# Antibody Fv designs against a Tsi6 family immunity protein

The target is a Tsi6 family immunity protein from Vandammella animalimorsus.

Target sequence: MIIEDLLTAIAKAKEMTEFRLNVNRNYGVYIHAKEQLENMQDAVAGKISIDGLVIDIGIMAVKELEASDPEYADALSLAAYLFKQWFSRMS

Starting Fv, numbered sequentially along each chain: VH: EVQLQQSGPELEKPGASVKISCKASGYTSTSYLMNWVKQSNGKSLEWIGNIFVRPGYPSYNQKFKGRATLTVDKSSSTAYMQLKSLTSEDSAVYYCARGSVFGYTPHYWGQGTTLTVSS VL: DIQMTQSPASLSASVGETVTITCRASKNIDNELAWYQQKQGKSPQLLVYNANNLAEGVPSRFSGSGSGTQFSLKINSLQPEDFGSYYCQHYEVDPYTFGGGTKLEIK

Predicted complex (target, then binder):
């Protein structure tokens, strides 16, 4: 797994999340995604510890977004998948 | 119900390339991982790689990287595996297998495509 | 790469017996392990995912257990349709390697 692909996937998902937050600032799904994507980015950059870090946006994307917003669900799922691969190698 | 239909048997010479197709039907979601698995001698299973169908992002077992290429055509719901520079060691049955969106573990398997590489 | 050591390679048993097949991972894979059944001439079929969850439609006589590096598949009260080959696979980190398989034969 290439770390640049992970960073690109996180950045794409963050961009899509910000676009959606500009339309609905209070939707809990978008707020949760933003927080987790920021934590993922900070973990990869070494700014926060991976100890005890839990990322569930892939599960959330399937449960909440797959039917209504499949392109956004796909972006969140890819970022979550690549992060899991990176996280597993660092543990 | 998900059905995965693979292309038919292939007979090739060493050094050639082959492209195996896997057409998915019966599902509404396109957000999934399509896996490719090699079975040698009716026994040994090897993971070749997978691909996220909608963004088209492939991941490869390093053993096959550079020789295997995974692609998708989302308009026809068809995934492809191309294998180049064939040797007799590539003679095997190749499966496509799709996991559920929640898991990475394949639940649905194609019928298999037999590849024979002989001179 | 994480190696999956599956044992035994073959096993003979009678209908009605209980058998256990094991897999050992060379590295901690938490619960990210699946078991498959493959009958002669057929594609593999998922039996167990996440170490101990039965896939839909799988009889309750099958059970998976284990975590970390040691895993087992148990088949209680064997039926004629249970004979065939069994494989474990991990999905902790790519490549998602398989065990070498266990052929379960009628005695």
């Amino acid at each position: 797994m290439i770390i640049e692909d992970l960073l690109t996937a996180i950045a794409k998902a963050k961009e899509m999340t910000e676009f959606r937050l500009n339309v609905n600032r209070n939707y809990g799904v978008y707020i949760h995604a933003k927080e987790q994507l920021e934590n993922m980015q900070d973990a990869v950059a070494g700014k926060i510890s991976i100890d005890g870090l839990v990322i569930d946006i892939g599960i959330m994307a399937v449960k909440e977004l797959e039917a209504s917003d499949p392109e956004y669900a796909d972006a969140l799922s890819l970022a979550a998948y690549l992060f899991k691969q990176w996280f597993s190698r660092m543990s | 119900e998900v059905q995965l239909q693979q292309s038919g048997p292939e007979l090739e010479k060493p050094g050639a390339s082959v492209k195996i197709s896997c057409k998915a039907s019966g599902y509404t979601s396109t957000s999934y991982l399509m896996n490719w698995v090699k079975q040698s001698n009716g026994k040994s299973l090897e993971w070749i790689g997978n691909i996220f169908v909608r963004p088209g992002y492939p991941s490869y077992n390093q053993k096959f990287k550079g020789r295997a290429t995974l692609t998708v055509d989302k308009s026809s719901s068809t995934a492809y595996m191309q294998l180049k520079s064939l040797t007799s060691e590539d003679s095997a049955v190749y499966y496509c297998a799709r996991g559920s969106v929640f898991g990475y573990t394949p639940h649905y398997w194609g019928q298999g495509t037999t590849l024979t590489v002989s001179s | 790469d994480i190696q999956m050591t599956q044992s035994p390679a073959s096993l003979s048993a009678s209908v009605g017996e209980t058998v256990t097949i094991t897999c050992r991972a060379s590295k901690n894979i938490d619960n990210e392990l699946a078991w498959y059944q493959q009958k002669q001439g057929k594609s593999p079929q998922l039996l167990v995912y996440n170490a101990n969850n039965l896939a839909e439609g799988v009889p309750s006589r099958f059970s998976g257990s284990g975590s970390g590096t040691q895993f087992s598949l148990k088949i209680n009260s064997l039926q004629p349709e249970d004979f065939g080959s069994y494989y474990c696979q991990h999905y902790e980190v790519d490549p998602y390697t398989f065990g070498g398989g266990t052929k379960l034969e009628i005695k």

All structures and changes in binding described here are computed predictions, not laboratory measurements.

## CDR-L3 and the surrounding loops

Design 1 combines heavy Ser100→Leu + light Asp30→Gly + light Glu92→Tyr. Only light Glu92 has steady contacts beforehand, hydrogen bonding to target Lys84 and Ser88. Predicted binding is essentially unchanged, and the starting Fv remains the baseline. Heavy Leu100 meets target Val62 and light Tyr92 meets target Phe87, but lost bonds to target Ser88 and Gln85 may offset that packing.

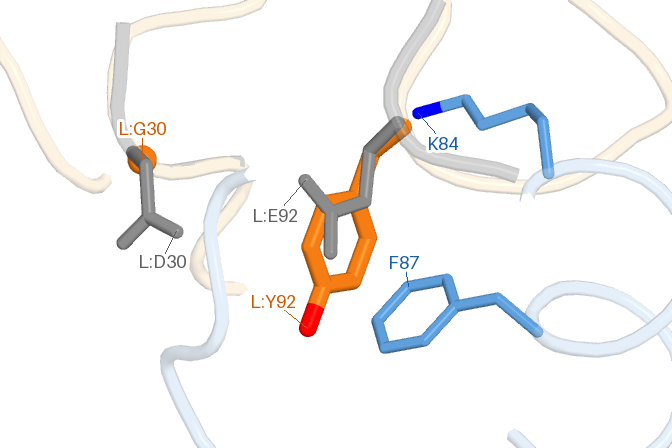
Light Glu92→Tyr + light Asp30→Gly with target Lys84 and Phe87, showing old side chains in gray, new ones in orange and target residues in blue. Only one of the repeated predictions is pictured each time, with dashes for its possible hydrogen bonds; the description keeps to bonds found in a majority of the models.

Design 2 makes light Tyr91→Asp + light Asp94→Asn. The backbone of light Tyr91 bonds to target Lys84, while light Asp94 bonds to target Gln85 and forms a salt bridge with target Arg89. The pair is predicted to impair binding severely. No reliable pose emerges, though losing an aromatic ring could unsettle CDR-L3.

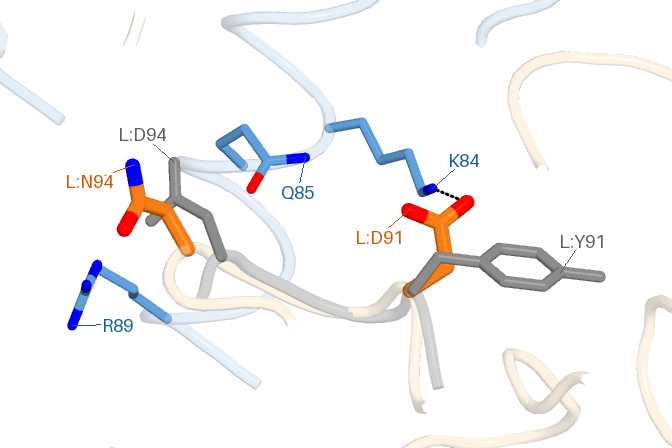
Light Tyr91→Asp + light Asp94→Asn with target Lys84, Gln85 and Arg89.

In design 3, heavy Ser31→Glu + heavy Asn50→Trp + light Asp94→Gln replace polar partners of target Asp74, Tyr81 and Arg89, respectively. The design underperforms badly in silico and cannot be placed with confidence. Repulsion from target Asp74 and crowding at target Tyr81 are both plausible.

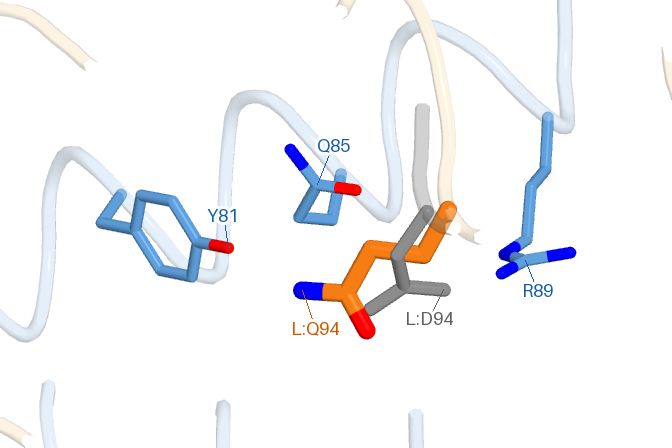
Light Asp94→Gln, overlaid on the baseline pose, with target Tyr81, Gln85 and Arg89.

## The heavy chain around target Glu66 and Asp74

Design 4 carries one substitution, heavy Ser31→Tyr, at a CDR-H1 serine that hydrogen bonds to target Asp74. It is predicted to improve binding and becomes the baseline. The tyrosine still bonds to Asp74 and also lies against target Val62, Glu66, Ala73 and Ser77. Covering this helical surface while retaining a hydroxyl apparently outweighs the loss of light-chain bonds to target Lys84.

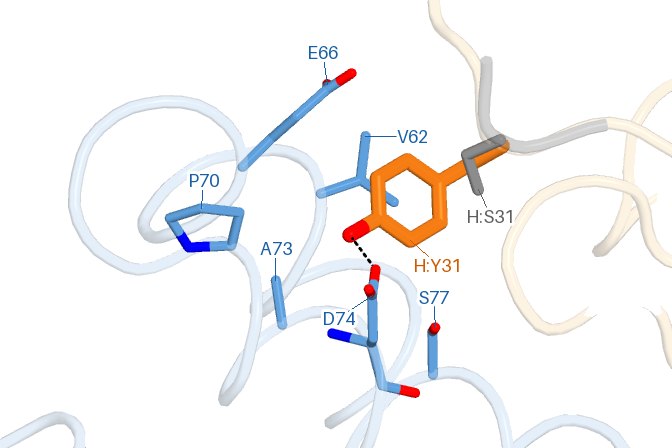
Heavy Ser31→Tyr with target Val62, Glu66, Ala73, Asp74 and Ser77.

Design 5 makes heavy Ser29→Asp + heavy Ser59→Asp + heavy Phe102→Tyr. The first serine bonds to target Glu66, the second grazes target Tyr81, and the phenylalanine rests against target Gly58, Ser77, Ala80 and Tyr81. The combination is predicted to diminish binding. Neither aspartate holds a contact, heavy Tyr102 shifts to target Lys84, and heavy Tyr31 loses its bonds to target Asp74. Added charge near Glu66, or a hydroxyl in a snug nonpolar site, could be responsible.

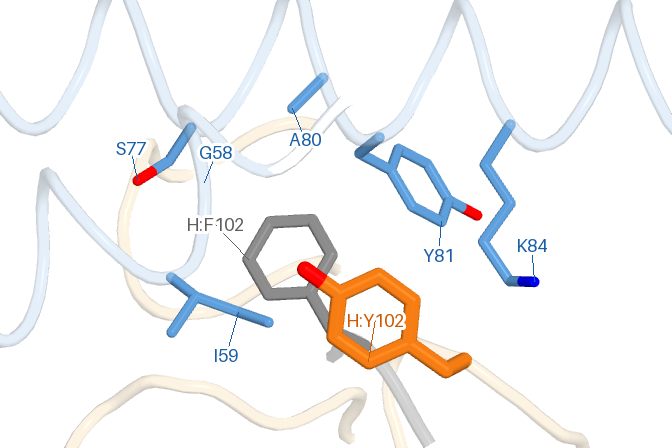
Heavy Phe102→Tyr with target Gly58, Ile59, Ser77, Ala80, Tyr81 and Lys84.

## CDR-L3 and CDR-H2 along the target's C-terminal helix

Design 6 introduces light Glu92→Asn + light Asp94→Asn. In the baseline, the glutamate only brushes target Ser88, and the aspartate pairs with target Arg89. These substitutions are predicted to stabilize the complex, and both are carried forward. Light Asn92 makes a backbone hydrogen bond to Ser88, and light Glu32 regains its salt bridge to target Lys84. Those gains may compensate for light Asn94 scarcely reaching Arg89.

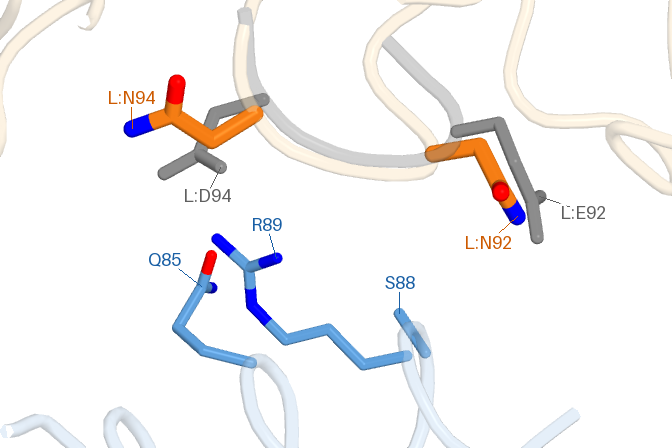
Light Glu92→Asn + light Asp94→Asn with target Gln85, Ser88 and Arg89.

Heavy Tyr57→Ile + heavy Ser59→Val make up design 7. The tyrosine bonds to target Asp5 and covers target Leu78 and Leu82, while the serine skims target Tyr81. The changes are predicted to destabilize the complex greatly, leaving no dependable pose. One likely cost is that isoleucine has neither the reach nor the hydroxyl of tyrosine.

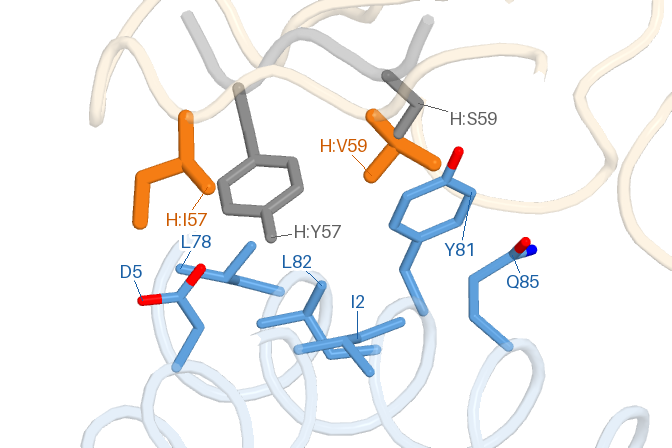
Heavy Tyr57→Ile + heavy Ser59→Val with target Asp5, Leu78, Tyr81 and Leu82.

## Heavy-chain loops facing target Val62 to Tyr81

Design 8 pairs heavy Ser29→Asp + heavy Tyr31→Val. The serine bonds to target Glu66, and the tyrosine spans the target from Val62 to Ser77, bonding to Asp74. This design underperforms in silico. The aspartate hardly reaches Glu66 and the valine has no steady contact, probably because it is too short.

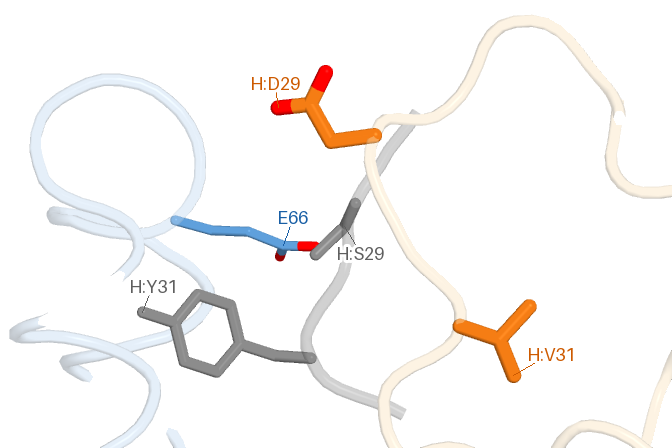
Heavy Ser29→Asp + heavy Tyr31→Val with target Glu66.

Design 9, heavy Ser29→Phe + heavy Pro106→Leu, replaces the same partner of target Glu66 and a CDR-H3 proline without steady target contact. It is predicted to diminish binding sharply. With no trustworthy pose, a lost hydrogen bond, added bulk and an altered loop shape all remain possible causes.

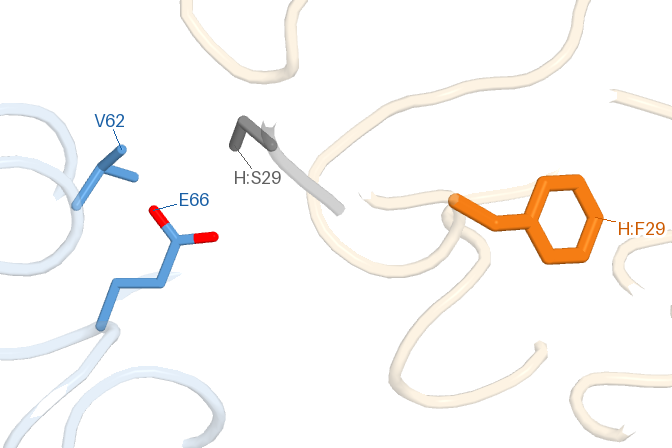
Heavy Ser29→Phe, overlaid on the baseline pose, with target Val62 and Glu66.

In design 10, heavy Tyr31→Ser + heavy Val53→Thr remove the ring beside target Asp74 and alter a CDR-H2 valine with no steady target partner. The result underperforms by a wide margin in silico, and its pose is uncertain. Lost packing probably contributes, but the starting Fv had this serine too, so the valine may help support its loop.

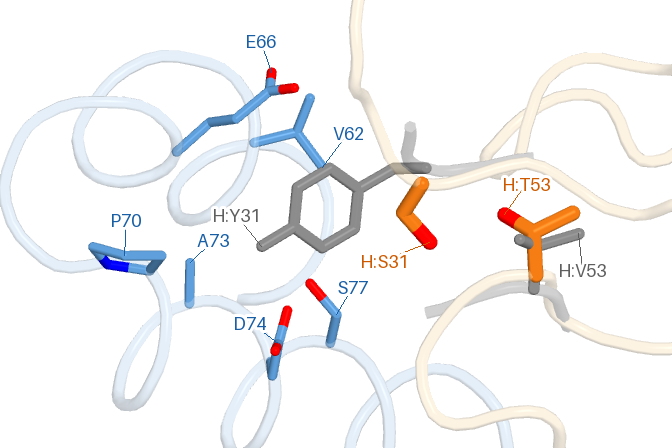
Heavy Tyr31→Ser + heavy Val53→Thr, overlaid on the baseline pose, with target Val62, Glu66, Asp74 and Ser77.

Design 11 makes only heavy Ser59→Tyr, where the serine lightly touches target Tyr81. This substitution is predicted to impair binding severely. There is no credible pose to inspect, but the position may lack room for a ring.

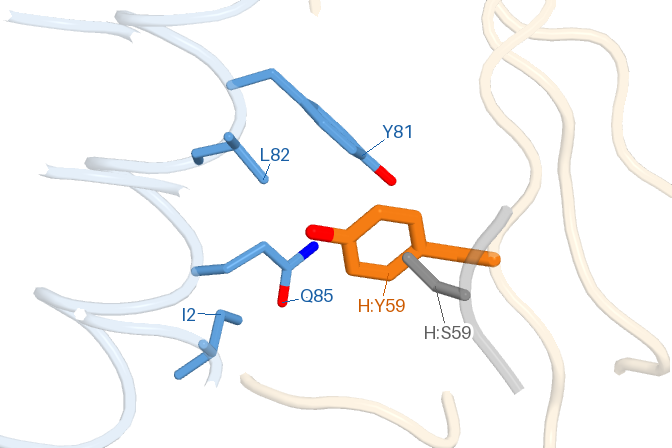
Heavy Ser59→Tyr with target Ile2, Tyr81, Leu82 and Gln85.

Design 12 applies heavy Tyr31→Thr + heavy Arg54→Lys to residues that hold target Asp74 by a hydrogen bond and a salt bridge, respectively. Together they are predicted to destabilize the complex greatly, and no clear pose results. Threonine probably falls short of the surface, while lysine keeps the charge but lacks arginine's flat, multiply bonding tip.

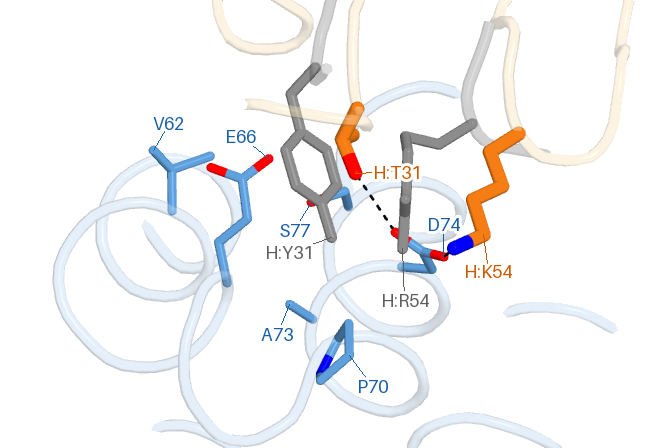
Heavy Tyr31→Thr + heavy Arg54→Lys with target Val62, Glu66, Asp74 and Ser77.

## The interface rim and CDR-H1

Design 13 combines heavy Ser100→Glu + light Asp30→Asn + light Asn53→Ser, in CDR-H3, CDR-L1 and CDR-L2. None of the old residues steadily touches the target. The set is predicted to boost binding and becomes the baseline. The new residues make no steady contacts either, so the contacts do not explain the gain.

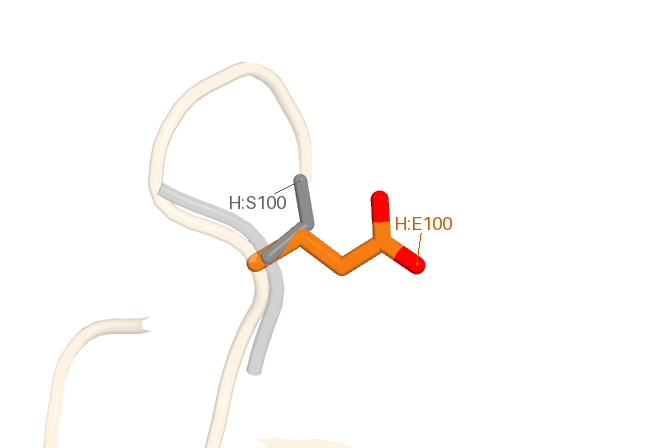
Heavy Ser100→Glu, with no target residue near enough to draw.

Design 14 makes heavy Tyr31→Leu + heavy Tyr104→Pro + heavy Thr105→Val. Heavy Tyr31 now lies against target Val62, Glu66 and Ser77 and bonds to target Asp74, while the other two lack steady contacts. The design underperforms in silico. Leucine retains Val62 and Glu66 but loses Ser77 and the Asp74 bond. The missing hydroxyl may matter despite new bonds from heavy Thr30 to target Glu66, as may proline's effect on CDR-H3.

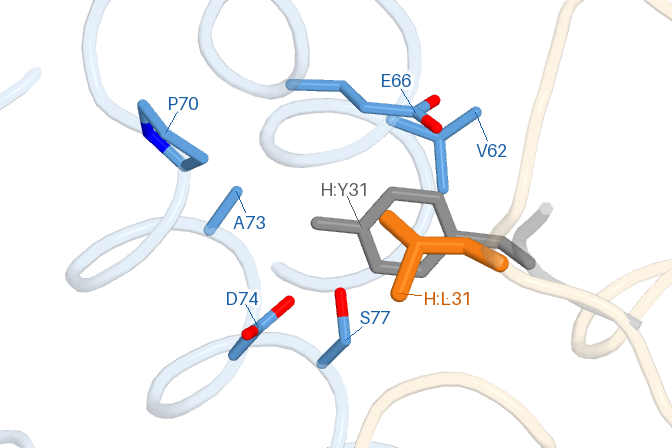
Heavy Tyr31→Leu with target Val62, Glu66, Asp74 and Ser77.

In design 15, heavy Tyr31→Arg + heavy Leu33→Arg replace that same tyrosine and a leucine resting on target Tyr81. They are predicted to impair binding greatly, with no reliable pose. Although target acids lie nearby, two long, charged side chains may be poor replacements for close packing.

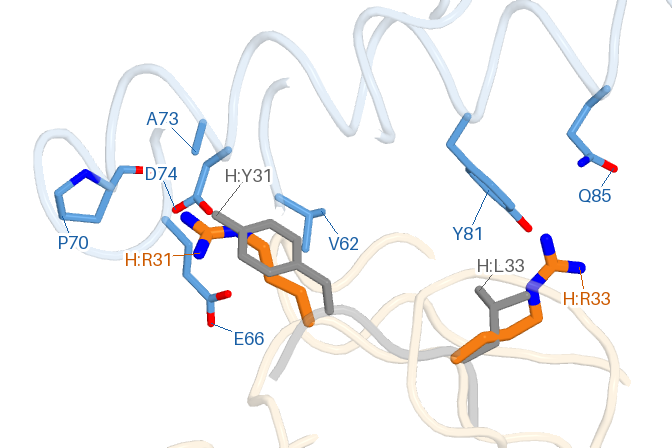
Heavy Tyr31→Arg + heavy Leu33→Arg, overlaid on the baseline pose, with target Glu66, Asp74 and Tyr81.

## The whole interface

Design 13 is the best overall and far outperforms the starting Fv in silico, although its interface is predicted with only moderate confidence. It carries heavy Ser31→Tyr + heavy Ser100→Glu + light Asp30→Asn + light Asn53→Ser + light Glu92→Asn + light Asp94→Asn.

Final sequence: VH: EVQLQQSGPELEKPGASVKISCKASGYTSTYYLMNWVKQSNGKSLEWIGNIFVRPGYPSYNQKFKGRATLTVDKSSSTAYMQLKSLTSEDSAVYYCARGEVFGYTPHYWGQGTTLTVSS VL: DIQMTQSPASLSASVGETVTITCRASKNINNELAWYQQKQGKSPQLLVYNANSLAEGVPSRFSGSGSGTQFSLKINSLQPEDFGSYYCQHYNVNPYTFGGGTKLEIK

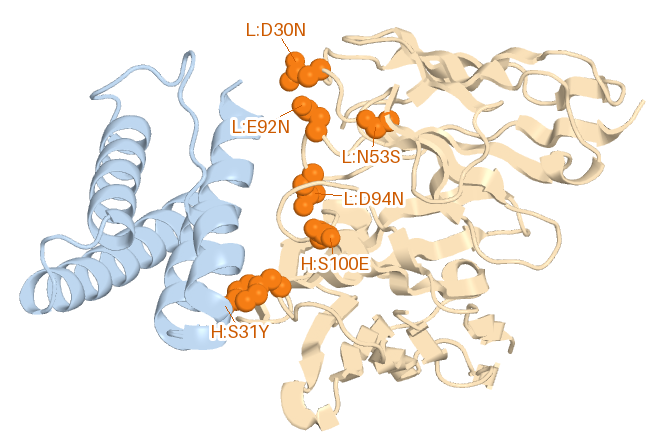
The final complex, with the target in pale blue, the binder in pale orange and side chains that differ from the start as orange spheres.

The predictions favor aromatic and nonpolar packing across the target's helices. Heavy Leu33, Phe52, Val101 and Phe102 surround target Tyr81, while heavy Pro55 and Tyr57 cover target Leu78. At heavy position 31 they favor tyrosine, which both packs and bonds to target Asp74. It is the only gain traced to a single substitution.

Polar partners complete the modelled interface. Heavy Ser29, Arg54 and Tyr57 meet target Glu66, Asp74 and Asp5, respectively, and light Glu32, Asn92 and Tyr96 meet target Lys84, Ser88 and Gln85. Neutral asparagines at light positions 92 and 94 are favored as a pair over the original acids.

The clearest thing to avoid is tyrosine at heavy position 59, where the small serine is preferred. The predictions also disfavor designs that replace heavy Ser29, Tyr31, Leu33, Asn50, Arg54, Tyr57 or Phe102, or light Tyr91, although those substitutions come in combinations and their individual costs are unresolved.